Changing a minibinder one residue at a time against a bacterial glycosyltransferase

The target is a glycosyltransferase from Paenibacillaceae, and the sequence below may be only one domain of it. Enzymes of this family transfer sugar units onto acceptor molecules. The binder is a 65-residue minibinder. Single changes were tried in turn, each on the best design so far, called here the current lead. The structures and the outcomes alike were computed; no laboratory measurement of binding supports them.

Target sequence: MGERLDTSAFFSISDVVVGTGRVALEAMSCKRPVIAIGAKGIFGIVKPDNFKLAWRYYFGDHRAKETLEISKIENLILTALRSKKSSKNWGEAGREFVKKQFNISGIVDKLLSLYQSFI
Starting binder: QYKLIQLRPARRVKRKGSVFDIAQYELQDPSGEIFPLWFFRRGLSGKKRRKRLRREDEAVRRIAQ

Predicted complex (target, then binder):
């Protein structure tokens, strides 16, 4: 990982981020609540009860739960904007989840590299 | 090098009793792949809004460098 390019300062100016995949990961790393919506459809608000599924669907980038619907999207955005305490909790828990997943991935990569060096 | 491209100026929206700002960007990662994103910010007015817009401009310039 190279130098931080101050992405945390950028994400900190938002209260809620809408995006999928890599964007969702970056936002969560900065304690920002995420609504995962993209070309594949709606995954929803990323929160503790769905972190594992969100990770599996790569935050809506690989797969979504629902088709795009404007009224549903509006409701998700307004829910997150009106729920200050919940949004803060989702963002804080999201950062911890990403940190945990990144640590696990790094350990697996090290083990795979070790195995490859034996063959 | 991440790059950030602002696609639309931030605009204020009033919807169902809520006031918030929406801004649309594209984030380009070091490999050149582009990811759209939207920021939503709870409504601010006057001096606080101007301060946030200045911070946004600064943050965008830092990433673009």
């Amino acid at each position: 990982m190279g130098e931080r390019l101050d992405t945390s300062a950028f994400f900190s100016i938002s209260d809620v981020v809408v995006g999928t995949g890599r964007v969702a990961l970056e936002a969560m790393s900065c304690k920002r609540p995420v609504i995962a919506i993209g070309a594949k459809g709606i995954f929803g608000i990323v929160k503790p009860d769905n972190f594992k599924l969100a990770w599996r669907y790569y935050f809506g980038d690989h797969r979504a739960k629902e088709t795009l619907e404007i009224s549903k999207i509006e409701n998700l955005i307004l829910t997150a904007l009106r729920s200050k305490k919940s949004s803060k909790n989702w963002g804080e828990a999201g950062r911890e989840f990403v940190k945990k997943q990144f640590n696990i991935s790094g350990i697996v990569d090290k083990l795979l590299s070790l195995y490859q060096s034996f063959i | 090098q991440y790059k950030l491209i602002q696609l639309r100026p931030a605009r204020r929206v009033k919807r169902k009793g809520s006031v918030f700002d929406i801004a649309q960007y594209e984030l380009q990662d070091p490999s050149g792949e582009i990811f759209p994103l939207w920021f939503f910010r709870r409504g601010l007015s006057g001096k606080k809004r101007r301060k946030r817009l200045r911070r946004e401009d600064e943050a965008v310039r830092r990433i673009a460098q």

The site on the target combined a greasy center with charged edges. Its center was formed by F10 and I13, the strand D15 to V18, and V23, with I77, L78 and L81 alongside. Around these lay E3, D6, E26, E74, R82 and K84.

In the starting model, the binder's strand 4 ran beside the target's strand. W38 and F40 made backbone-to-backbone hydrogen bonds there, and R42 formed a salt bridge with the target's D15. Helix 1 of the binder covered the target's F10, with R62 reaching D6. Changes are written as old residue, position, new residue, and all of them are in the binder.

The first design carried L37->Y. If L37->Y is tested, it should come out behind the current lead, which was still the starting binder. L37, on strand 4, had packed against the target's F11 and V23. The tyrosine could not be placed with confidence, so those contacts could no longer be counted on. A likely reason is that a bulkier, more polar ring suited this greasy spot less well than leucine. The starting binder remained the lead.

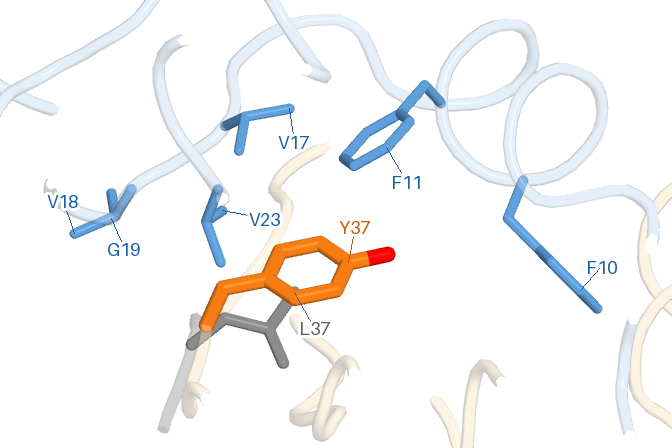
L37->Y in close-up, with the old side chain in gray, the new one in orange and the target's F10, F11, V17, V18, G19 and V23 in blue. In every panel, a dashed line is a polar contact in that particular model; the text counts only contacts that most of the models share.

Next came S18->P. On the target: a probable wash. S18, on strand 3, had made a hydrogen bond to the target's R82. Proline gave that up and rested against the target's L78 instead, while the neighboring K16 lost its contacts with E74 and L78 and its backbone hydrogen bond to R82. The new greasy contact may have offset those losses, though the contacts alone do not prove it. The change was not carried forward.

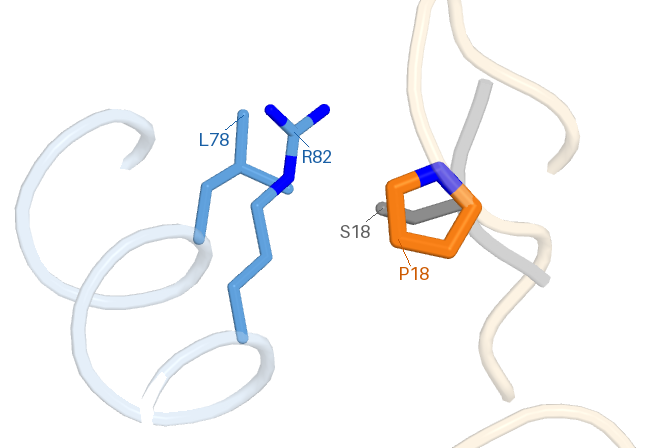
S18->P beside the target's L78 and R82.

The following design tested R41->F. With R41->F installed, the binder is predicted to prove a far superior binder. R41, on strand 4, had packed against the target's I13 and S14, and the phenylalanine touched the same two residues. Elsewhere, the binder's R42 gained a hydrogen bond to the target's S87. An uncharged aromatic ring is probably a better match for I13 than a charged arginine. R41->F was kept and became part of the current lead.

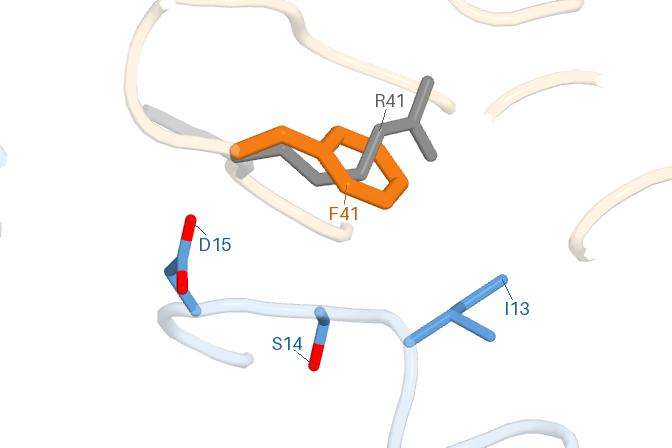
R41->F beside the target's I13, S14 and D15.

On that lead, L27->V was tried. If L27->V is tested, it should come out far behind the current lead. L27, on strand 3, had made only slight contact with the target's F11 and V23, and the valine had no dependable position at all. Valine is smaller, so it may have filled the space less well, but such faint contacts do not account for so large a predicted loss. The lead was unchanged.

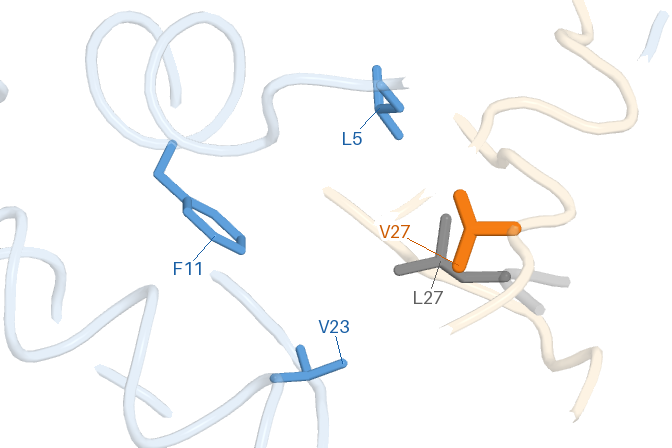
L27->V beside the target's L5, F11 and V23.

Y25->R came next. On the target: a probable severe impairment. Y25, on strand 3, had packed against the target's F10, and the arginine still did. The losses were around it: K16 gave up its backbone hydrogen bond to the target's R82, F35 its contact with R22, and F39 its contact with I13. Replacing an aromatic ring with a long charged chain may have disturbed these neighbors. The change was dropped.

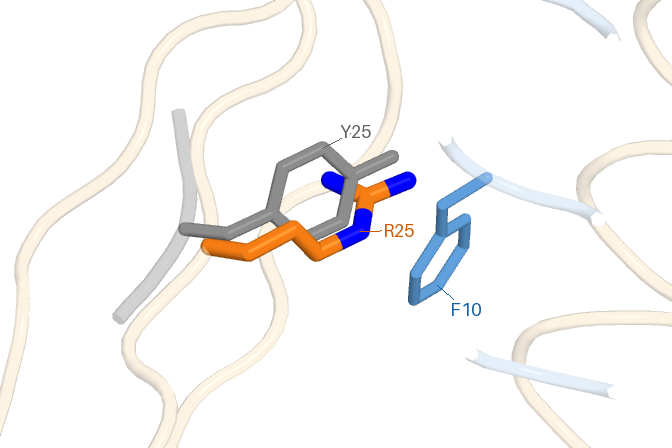
Y25->R beside the target's F10.

The next design carried F39->I. With F39->I installed, the binder is predicted to prove a superior binder. F39, on strand 4, had spread over the target's F10, F11, I13, S14 and V17. Isoleucine kept only F10 and S14, and R42 lost its hydrogen bond to S87. In return, the binder's Y2 reached the target's E26 and A59 reached A9. Perhaps the smaller side chain, still greasy, let its surroundings fit better. F39->I joined R41->F in the current lead.

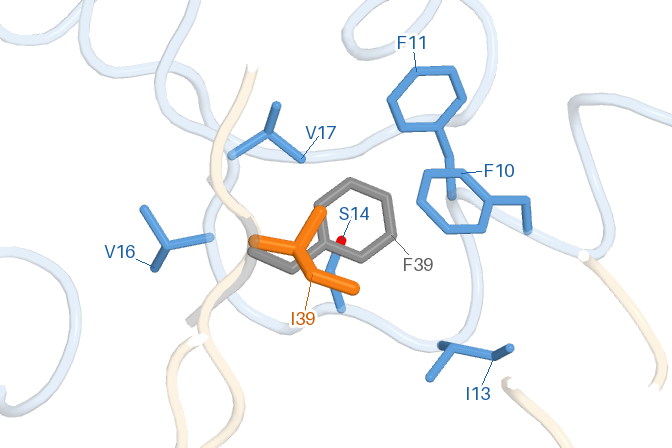
F39->I beside the target's F10, F11, I13, S14, V16 and V17.

Position 25 was then revisited with Y25->F. If Y25->F is tested, it should come out far behind the current lead. This change removed only the tyrosine's hydroxyl group, yet the phenylalanine had no reliable placement against the target's F10. An aromatic ring by itself was apparently not enough here. The model showed no target partner for the hydroxyl, so the contacts leave the size of the loss unexplained. The lead stayed as it was.

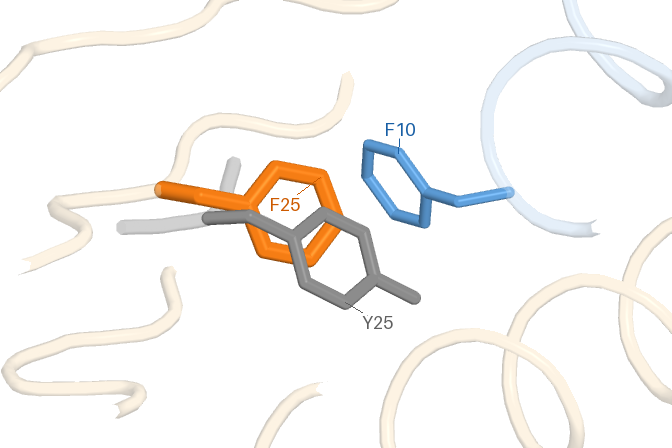
Y25->F beside the target's F10.

F40->Y followed. On the target: a probable impairment. F40, on strand 4, sat among the target's V16, V18, I77 and L81. Tyrosine kept the backbone hydrogen bonds to D15 and V16 but lost its packing on V16, while I63 elsewhere gained contact with T7. The likely problem is the added hydroxyl, a polar group among greasy neighbors. The change was not kept.

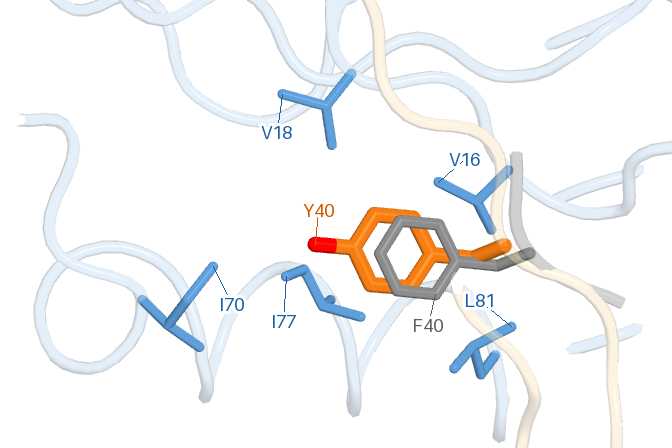
F40->Y beside the target's V16, V18, I70, I77 and L81.

Position 37 was tried again, now with L37->W. With L37->W installed, the binder is predicted to prove a far inferior binder. In the current lead, L37 packed against the target's F10 and V23; tryptophan held only V23. The binder's Y2 lost both its hydrogen bond and its packing to E26, and L27 lost V23. As with tyrosine at this position, a large ring seems to have fitted less well than leucine. L37 was retained.

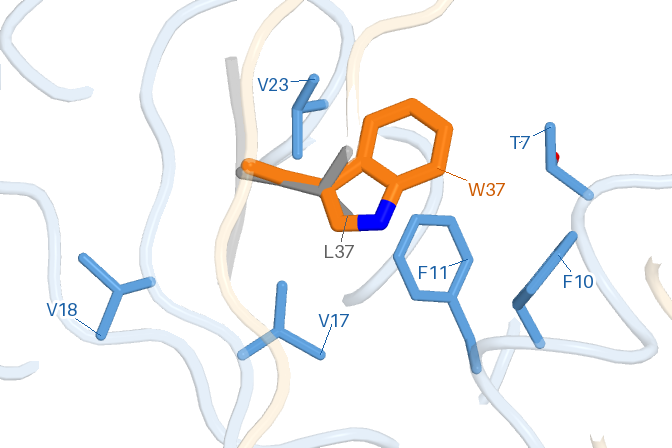
L37->W beside the target's T7, F10, F11, V17, V18 and V23.

S18->R was the next change. If S18->R is tested, it should come out far behind the current lead. Serine's hydrogen bond to the target's R82 was replaced by packing on L78 and R82, and K16 lost its backbone hydrogen bond to R82. New contacts by I22 with I70 and by I63 with T7 did not make up for this in the prediction. The probable cause is repulsion, since the new arginine put a positive charge close to another. The lead kept S18.

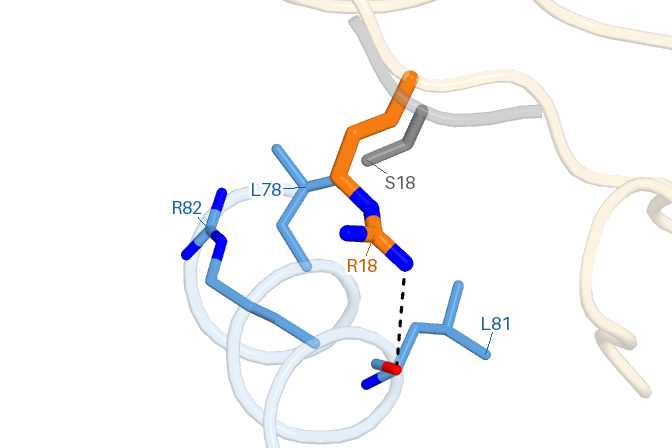
S18->R beside the target's L78, L81 and R82.

Then came R42->S. On the target: a probable severe impairment. R42, on strand 4, had been tied in several ways: a backbone hydrogen bond and a salt bridge to the target's D15, side-chain hydrogen bonds to the backbone of A80 and L81, and packing on D15, L81 and K84. Serine could not be confidently positioned to replace any of it. Being short and uncharged, it cannot form the salt bridge. The arginine stayed.

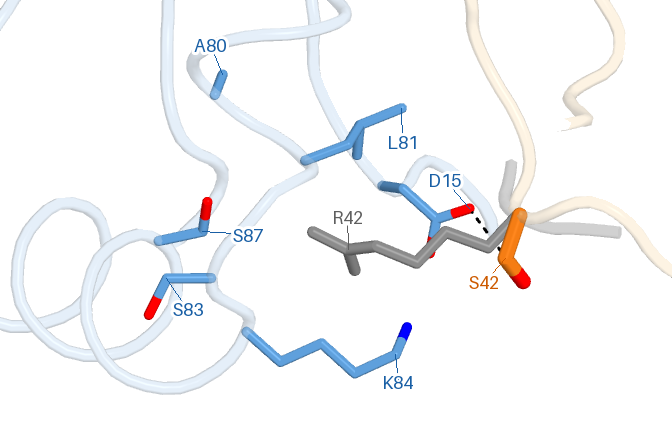
R42->S beside the target's D15, A80, L81, S83, K84 and S87.

The same position was tested with R42->P. With R42->P installed, the binder is predicted to prove a far inferior binder. The arginine's whole set of contacts was again at stake, and the proline had no trustworthy placement either. Like serine, proline has no charge to pair with D15, which probably explains much of the loss. The lead was unchanged.

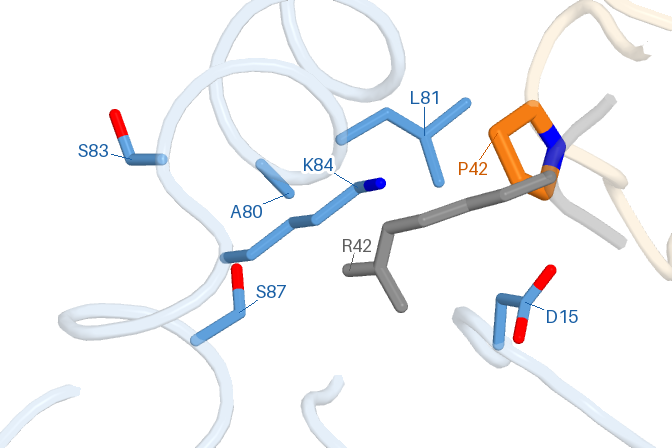
R42->P beside the target's D15, A80, L81, S83, K84 and S87.

L4->V was next. If L4->V is tested, it should come out far behind the current lead. L4, on strand 1, had packed against the target's F10, and the shorter valine only grazed it. Y2 also lost its hydrogen bond to E26, although L27 gained contact with F11 and R42 a hydrogen bond to S87. The likeliest reason is that valine was too small to cover F10 well. L4 was kept.

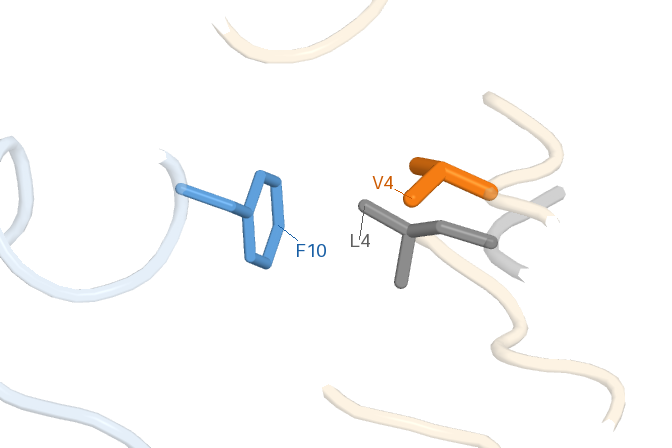
L4->V beside the target's F10.

Attention moved to helix 1 with E56->Y. On the target: a probable improvement. E56 had only packed against the target's I13. Tyrosine packed on both F10 and I13, and its side chain made hydrogen bonds to the backbone of I13 and to S14. I63 exchanged its contact with F10 for one with T7, and R52 lost its salt bridge with D15. A ring with a polar tip probably suits this mix of greasy and polar surface. E56->Y was carried forward with R41->F and F39->I.

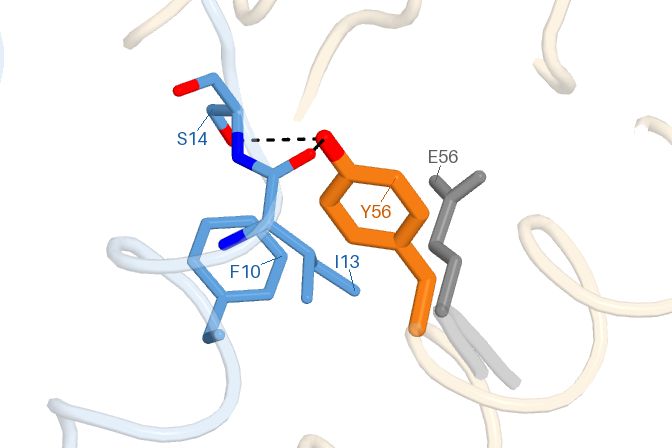
E56->Y beside the target's F10, I13 and S14.

The next design returned to position 40 with F40->W. With F40->W installed, the binder is predicted to prove a far inferior binder. Phenylalanine had packed against the target's V16, V18, I77 and L81 and hydrogen-bonded through its backbone to D15 and V16. The tryptophan could not be modelled there with confidence. It was probably too large for the space, just as tyrosine had brought in an unsuitable polar group. F40 stayed.

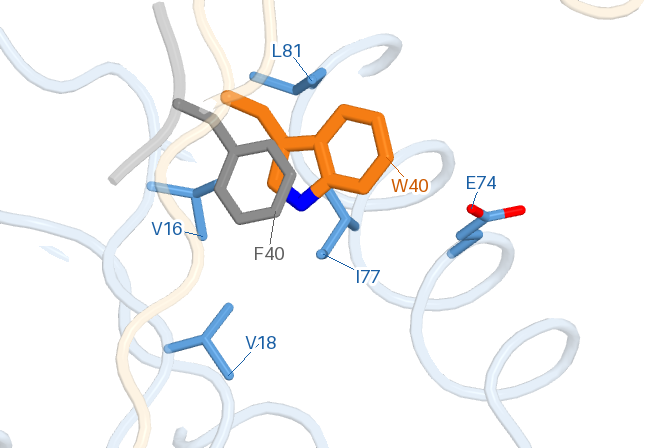
F40->W beside the target's V16, V18, E74, I77 and L81.

P30->A changed a loop residue. If P30->A is tested, it should come out far behind the current lead. Neither proline nor alanine made lasting contact with the target, so any effect had to be indirect. L4 lost F10, and Y56 lost both its hydrogen bonds, while L37 gained F11, I39 gained V17 and R52 regained its salt bridge with D15. Alanine is less rigid than proline, so the loop may have held its neighbors less firmly. P30 was kept.

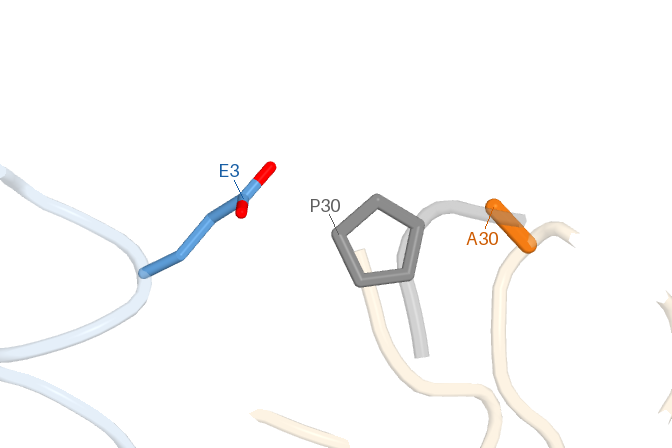
P30->A in close-up, with the target's E3 drawn.

The best design overall therefore combined R41->F, F39->I and E56->Y, and it was predicted to bind far better than the starting binder.

Final binder: QYKLIQLRPARRVKRKGSVFDIAQYELQDPSGEIFPLWIFFRGLSGKKRRKRLRRYDEAVRRIAQ

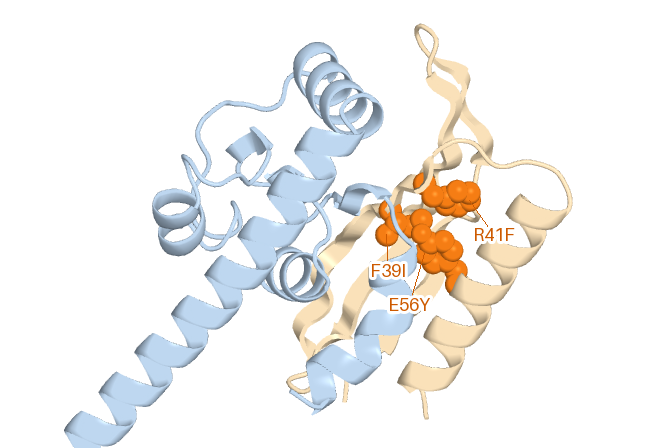
The whole final complex, with the target in pale blue, the binder in pale orange and the side chains that differ from the start as orange spheres.

What this target wants, as far as the predictions go, is a greasy surface fitted closely around F10, I13, V23 and the strand from D15 to V18, with a few well-placed polar and charged ties. The predictions favor leucine at binder positions 4, 27 and 37: valine was too little at the first two, and large rings did poorly at the third. Position 40 favored phenylalanine over both tyrosine and tryptophan. Position 25 favored tyrosine over phenylalanine and arginine, for reasons the contacts do not fully show.

At position 42, arginine appears central, because its charge pairs with the target's D15; neither uncharged replacement held up. Position 18 accepted serine or proline about equally, but added positive charge near the target's R82 is best avoided. Position 56 favored tyrosine, which can both pack and hydrogen-bond, and position 39 favored isoleucine over the larger phenylalanine. Position 41 favored phenylalanine over arginine, although the final model listed no steady contact for it, so that reason remains tentative. Finally, proline at position 30 seems worth keeping even though it does not touch the target, a reminder that the binder's own shape matters as well as its contacts.